Target, acyl-CoA-binding protein from the nasuta subgroup: MPTFEEIVEKAKAFKETITKEDILEFYGYYKQATVGDCNIDEPEDADEKARYLSWKSKAGLTAEDAKNHYIEVYKAYVAKHQ

Starting minibinder: QEESEAIRAIRRILERKAKKGEGLSEDEAIKLLEYLFDQWDESDPEEILYAIRLIFALAAASQ

Computed backbone of the complex, before any changes:
């Protein structure tokens, strides 16, 4: 098992291979699964807007389907970075 | 620096697990990720992304 310092260095390197876009995709499935279809107006703040757009793009998925998608995304990233 | 309470909590959990030589199960990792997603609006965006990558780093090392 690596030390915590080694885990910190790995996480820094993941900036290149687990991008903000990747994390936003995952976030969108999470919101669809837990809340359902996007129910807010488009925010003006760029960071909030990015989260909103990801969530909105998942509209129509059932809670079960959205949950299955984010579990699959999680598994893919873990396997890719072993 | 004003690391949010959520980010600090995650860091402490991961540090303790690493010091004990413990890994992070899929269920544990997903719970931590979901907690961070619920805290995203109240956290610095760059800190949230870093914490998420830290969870993935320990989870991947646990496989």
């Amino acid at each position: 098992m690596p030390t915590f310092e080694e885990i910190v260095e790995k996480a820094k390197a993941f900036k290149e291979t687990i991008t903000k876009e990747d994390i936003l995709e995952f976030y969108g499935y999470y919101k669809q699964a837990t809340v359902g279809d996007c129910n807010i107006d488009e925010p003006e703040d760029a960071d909030e807007k990015a989260r909103y757009l990801s969530w909105k793009s998942k509209a129509g998925l059932t809670a079960e389907d959205a949950k299955n998608h984010y579990i699959e995304v999680y598994k893919a990233y873990v396997a890719k970075h072993q | 620096q004003e690391e949010s309470e959520a980010i600090r909590a995650i860091r402490r959990i991961l540090e303790r697990k690493a010091k004990k030589g413990e890994g992070l199960s899929e269920d544990e990792a997903i719970k931590l990720l979901e907690y961070l997603f619920d805290q995203w609006d109240e956290s610095d965006p760059e800190e949230i992304l870093y914490a998420i990558r830290l969870i993935f780093a320990l989870a991947a090392a646990s496989q």

All structures and outcomes here are computed predictions, not experimental measurements.

## Design 1

Problem: Would you expect W40P+I52V to loosen the hold of the starting binder, our first baseline?

Solution: Yes, the predicted hold loosens. Binder W40 lies against target I23, L24, Y27 and R51, whereas proline makes no lasting contact and may distort helix 2. Binder D41 also loses its salt bridge to target R51, while position 52 still touches I23.

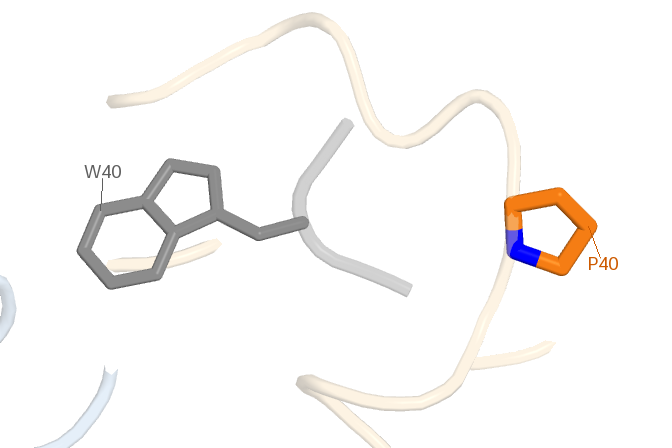
W40P, with the old binder overlaid on the new pose: old side chain gray, new orange, and target residues (blue in other close-ups) too distant to draw. Here and below, any dashes link polar atoms that lie close in one sampled model; some don't hold up in repeat predictions, and the text doesn't count them.

## Design 2

Problem: Is E34D+D44S predicted to gain affinity?

Solution: No, computed affinity falls sharply. Binder D34 keeps the hydrogen bond to target Y70 and adds a backbone one with Y30, but binder D38 loses its own bond to Y30. Loop position 44 has no stable contact either way. These changes hardly explain so large a drop.

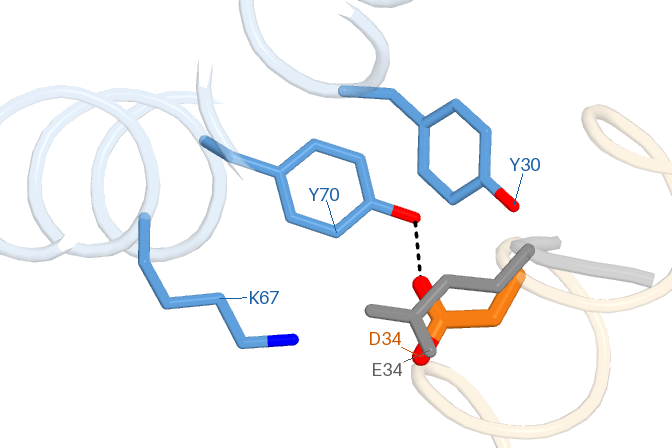
E34D beside target Y30, K67 and Y70.

## Design 3

Problem: Does L49K+F56L help or harm modelled binding?

Solution: It harms. Binder F56, on helix 3, nestles among target F14, I18, Y74, Y77 and V78. Leucine reaches only I18 and Y74, probably underfilling this hydrophobic pocket. Binder position 49 keeps its contacts with target K20 and I23.

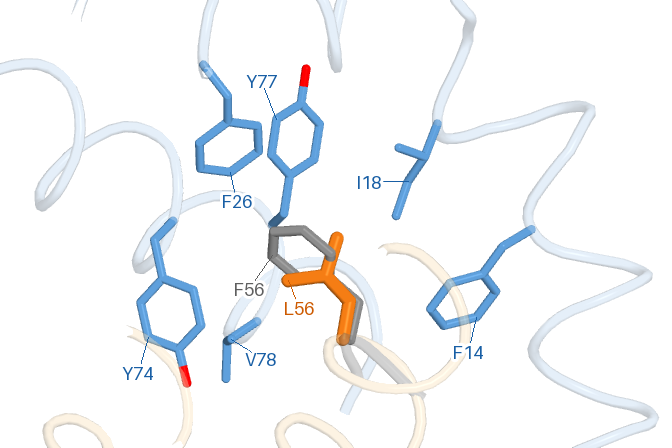
F56L among target F14, I18, F26, Y74, Y77 and V78.

## Design 4

Problem: Would you expect R53E+L58Y to weaken the binder's grip?

Solution: Yes, the predicted grip is far weaker. Binder R53 rests on target A11, F14 and K15 and hydrogen-bonds to the I18 backbone. Glutamate, shorter and unable to donate a side-chain hydrogen bond, loses F14 and I18. Binder Y58 touches target I7, as leucine does.

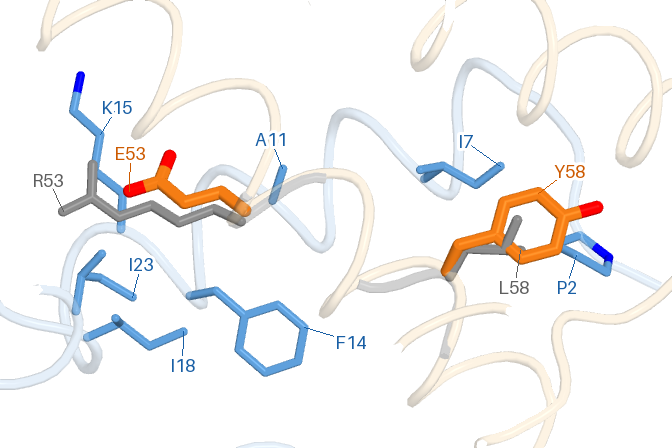
R53E+L58Y with target I7, A11, F14, K15 and I18.

## Design 5

Problem: Does E34F+F56W raise computed affinity?

Solution: No, it reduces it. Binder F34 meets target F26, Y30 and Y70 but cannot keep glutamate's hydrogen bond to Y70. Binder W56 gains target I23 and gives up V78. Either the missing bond or the added bulk could be responsible.

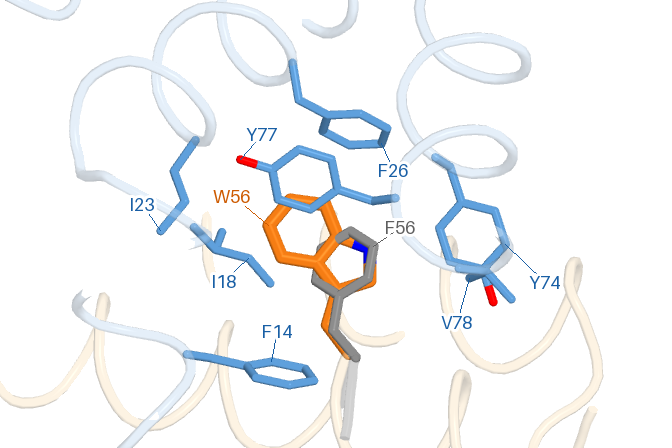
F56W among target F14, I18, I23, Y74, Y77 and V78.

## Design 6

Problem: Put plainly, does W40Q+A59W help or harm predicted binding?

Solution: It harms greatly, and no reliable pose emerges for comparing contacts. Glutamine replaces the broad ring covering target I23, L24, Y27 and R51, while tryptophan may crowd target Y74 and V78, which binder A59 only grazes.

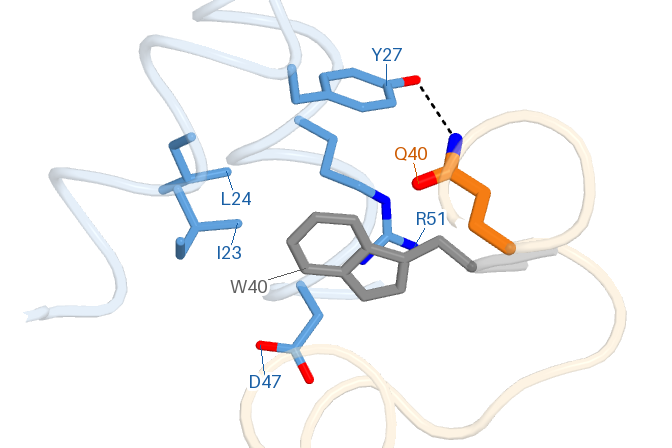
W40Q with target I23, L24, Y27, D47 and R51.

## Design 7

Problem: Would you expect D38Y+Q63L to loosen the hold?

Solution: Yes, the modelled hold loosens. Binder D38 hydrogen-bonds to target Y30, which the new tyrosine scarcely brushes, so a small polar group may suit this spot better. At the binder's tail, L63 retains glutamine's contacts with target V78 and Q82.

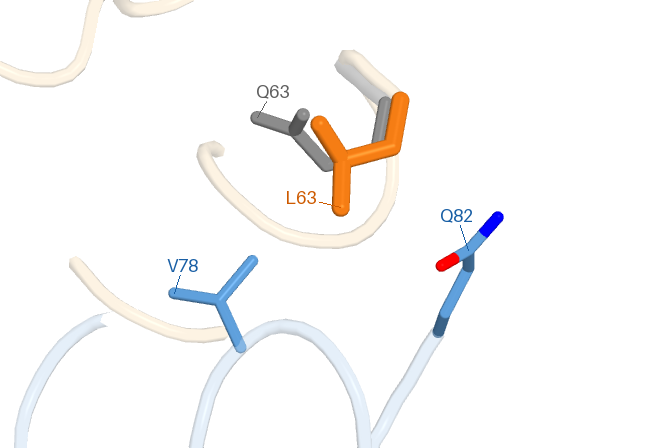
Q63L beside target V78 and Q82.

## Design 8

Problem: Is E34D+P45F a predicted gain in affinity?

Solution: No, computed affinity drops. Binder position 45 moves from target D47 to K20 and I23. Binder D34 still bonds to target Y70, but binder D38 loses its bond to target Y30, as in design 2. Shortening residue 34 may therefore disturb its neighbor along the helix.

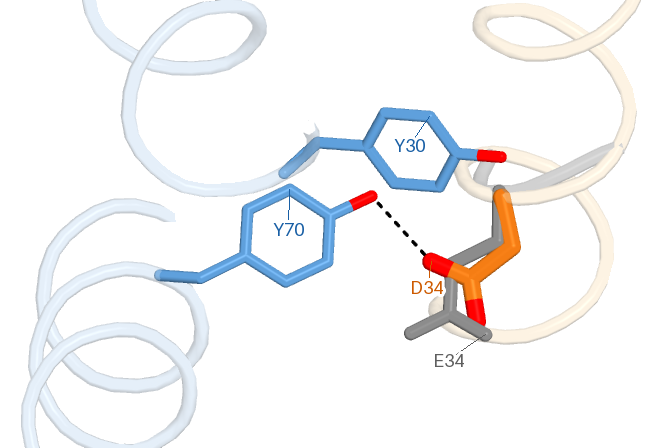
E34D beside target Y30 and Y70.

## Design 9

Problem: Does E22K+R53G help or harm computed binding?

Solution: It harms severely. Glycine removes the side chain that bonds to the backbone of target I18, and may destabilize helix 3. The binder shifts, and its E26, A29 and I30 all leave target Y74. Loop position 22 only skims target M1, before and after.

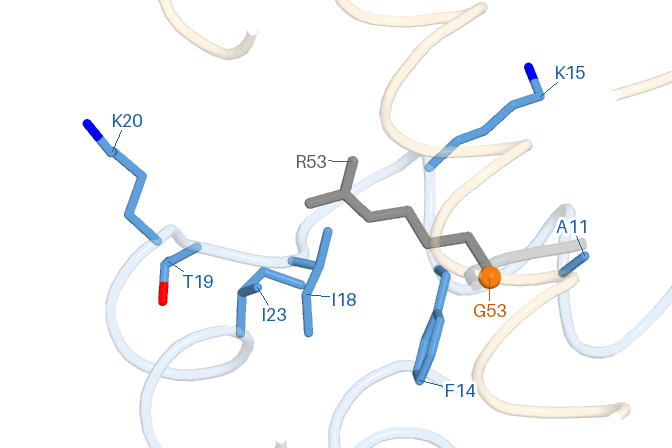
R53G with target A11, F14, K15 and I18.

## Design 10

Problem: Would you expect A18Q+E26D to loosen the binder's hold?

Solution: No, the predicted hold is about the same, and the baseline stays. Binder Q18 keeps target F4, adds T3 and hydrogen-bonds to the P2 backbone. Binder D26 adds a hydrogen bond to target Y74. These bonds may merely repay the cost of displacing water.

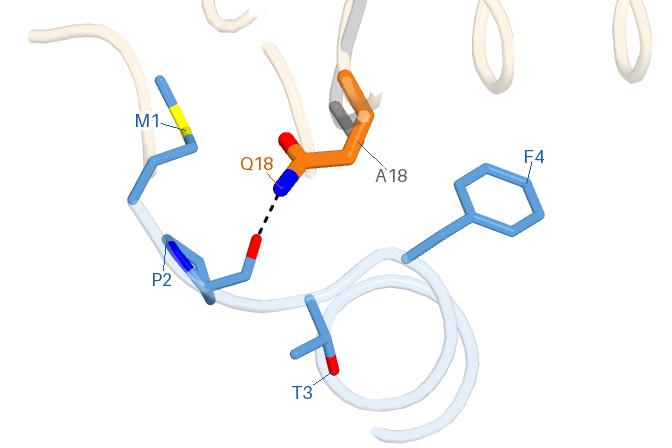
A18Q beside target M1, P2, T3 and F4.

## Design 11

Problem: Does F37H+L49Y improve modelled affinity?

Solution: No, it is essentially unchanged, and neither mutation is kept. Binder H37 preserves a ring against target F26, Y27 and Y30 and gains a hydrogen bond to Y70 as binder E34 loses one, perhaps an even trade. Binder Y49, like leucine, meets target K20 and I23.

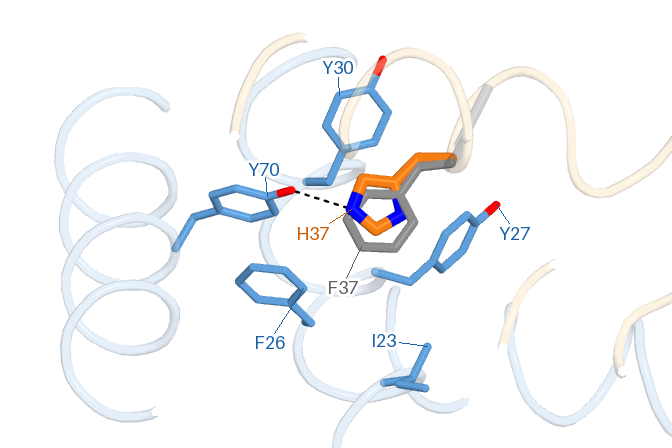
F37H among target I23, F26, Y27, Y30 and Y70.

## Design 12

Problem: Put plainly, does I52V+A59I help or harm predicted binding?

Solution: It helps, and both mutations enter the baseline. Binder I59 settles onto target Y74 and V78, which alanine hardly reaches, plausibly burying more hydrophobic surface. Binder V52 maintains the contact with target I23. Neither mutation is tested alone, so the credit belongs to the pair.

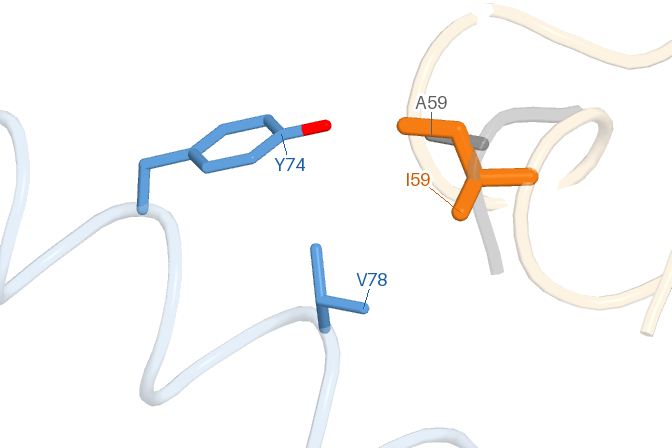
A59I beside target Y74 and V78.

## Design 13

Problem: Would you expect L49F+R53Y to loosen the new baseline's hold?

Solution: Yes, the computed hold loosens. Binder Y53 spreads over target A11, F14, K15, I18 and I23 but lacks arginine's bond to the I18 backbone, suggesting that extra packing cannot replace it. Binder F49 stays on target K20 and I23.

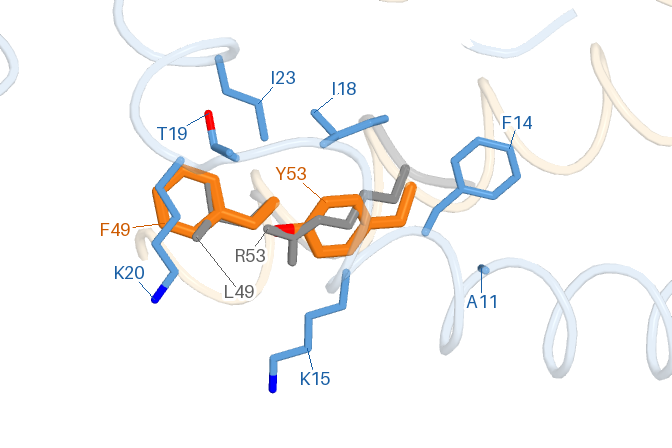
L49F+R53Y with target A11, F14, K15, I18, K20 and I23.

## Design 14

Problem: Is I30V+A60S predicted to gain affinity?

Solution: No, modelled affinity declines. Binder V30 trades target Y70 for I71 while keeping Y74. Where binder A60 simply rests on target H81, serine hydrogen-bonds to its backbone and to K10, and touches F14. Burying a hydroxyl, or using residues less inclined to form helices, may outweigh those bonds.

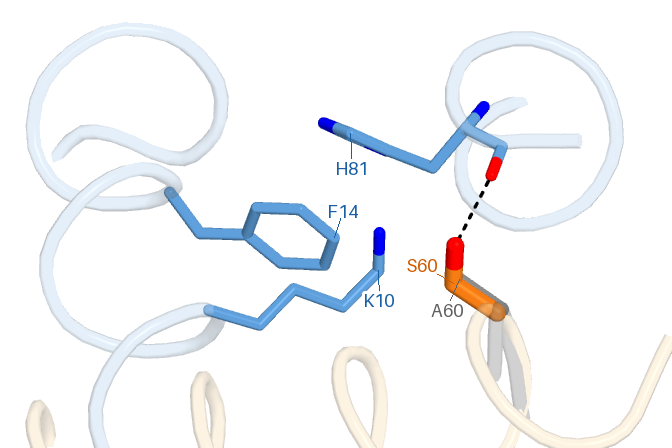
A60S beside target K10, F14 and H81.

## Design 15

Problem: Does R53L+A61M help or harm modelled binding?

Solution: It harms, by a wide margin. Binder L53 still covers target A11, F14 and K15 and touches I18, but its nonpolar side chain cannot hydrogen-bond there. Binder M61 extends beyond target P2 and I7 to E6 and K10, without rescuing the design.

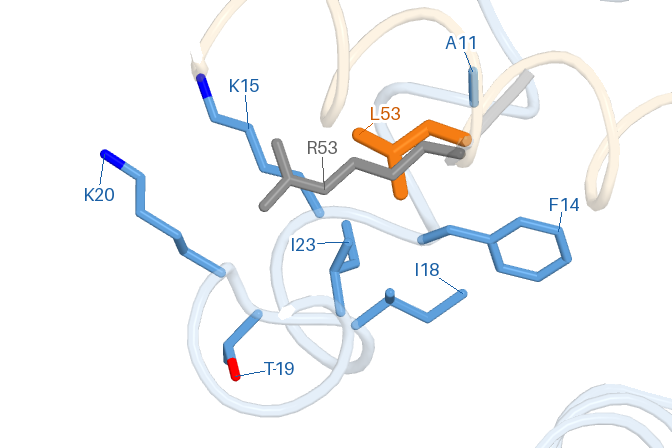
R53L with target A11, F14, K15 and I18.

## Design 16

Problem: Would you expect Y50L+A57Q to weaken the grip?

Solution: Yes, the predicted grip weakens greatly. Binder A57 tucks against target K10, A11 and F14, whereas glutamine meets I7 and A11, and binder R53 loses target F14. The space may be too tight for a long polar side chain. Binder position 50 has only glancing contact either way.

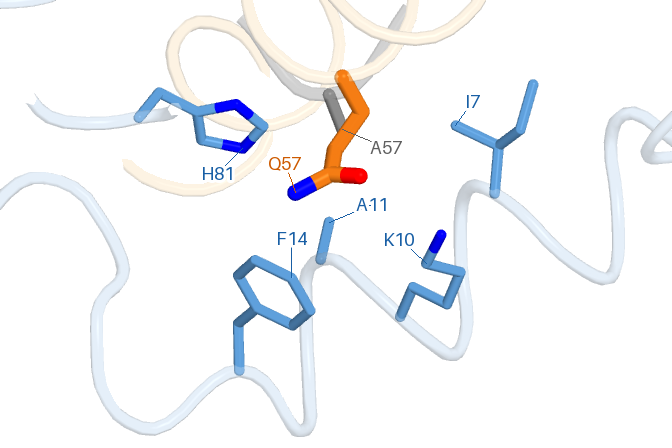
A57Q among target I7, K10, A11, F14 and H81.

## Design 17

Problem: Does L14I+L33I raise computed affinity?

Solution: Yes, predicted affinity improves, and both mutations join the baseline. On helix 1, binder I14 engages target F4, which leucine only brushes, although binder L54 loses that contact. On helix 2, binder I33 keeps target Y74 and adds F26. Isoleucine is the same size as leucine, so its different branching may fit these rings better.

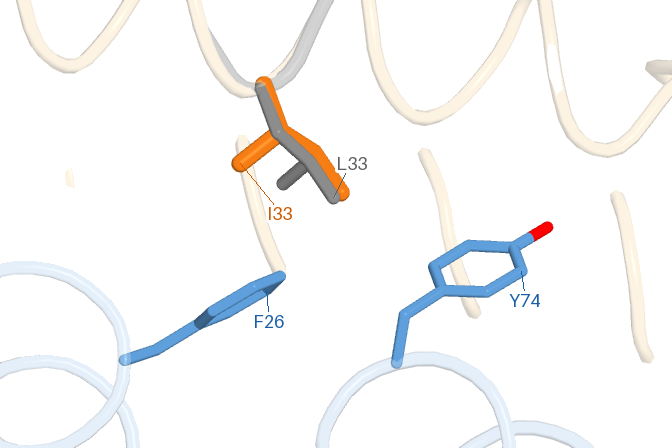
L33I beside target F26 and Y74.

## What the target wants

The best design carries L14I+L33I+I52V+A59I: QEESEAIRAIRRIIERKAKKGEGLSEDEAIKLIEYLFDQWDESDPEEILYAVRLIFALIAASQ

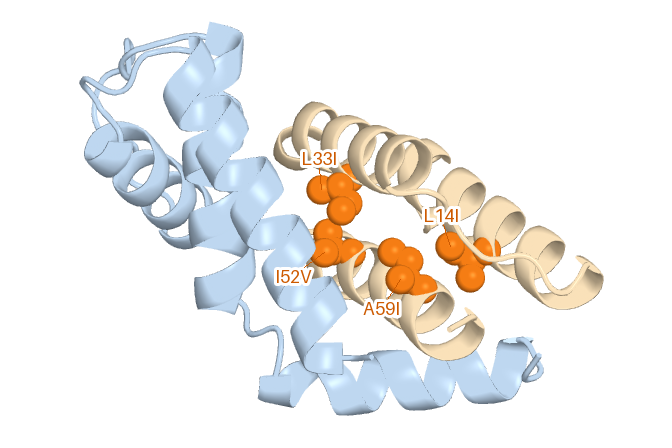
The final complex, with the target pale blue, the binder pale orange and side chains that differ from the start as orange spheres.

The predictions favor a hydrophobic binder face with a few well-placed polar groups, though paired mutations make each position's role an inference. Binder rings carry much of the interface: W40 on target I23, L24, Y27 and R51, F56 in the pocket around target F14, I18 and Y74, and F37 by target F26, Y27 and Y30, where histidine also seems tolerated. The gains come with branched nonpolar side chains: binder I14 on target F4, I33 on F26 and Y74, V52 on I23, and I59 on Y74 and V78.

Among polar residues, the predictions most consistently favor binder R53, which bonds to the backbone of target I18, since every design replacing it fares worse. They also favor keeping binder E34 and D38 to bond with target Y70 and Y30, and small alanines at binder positions 57 and 60. They argue against removing the ring at 40, resizing the one at 56, or assuming that extra contacts and hydrogen bonds will strengthen binding.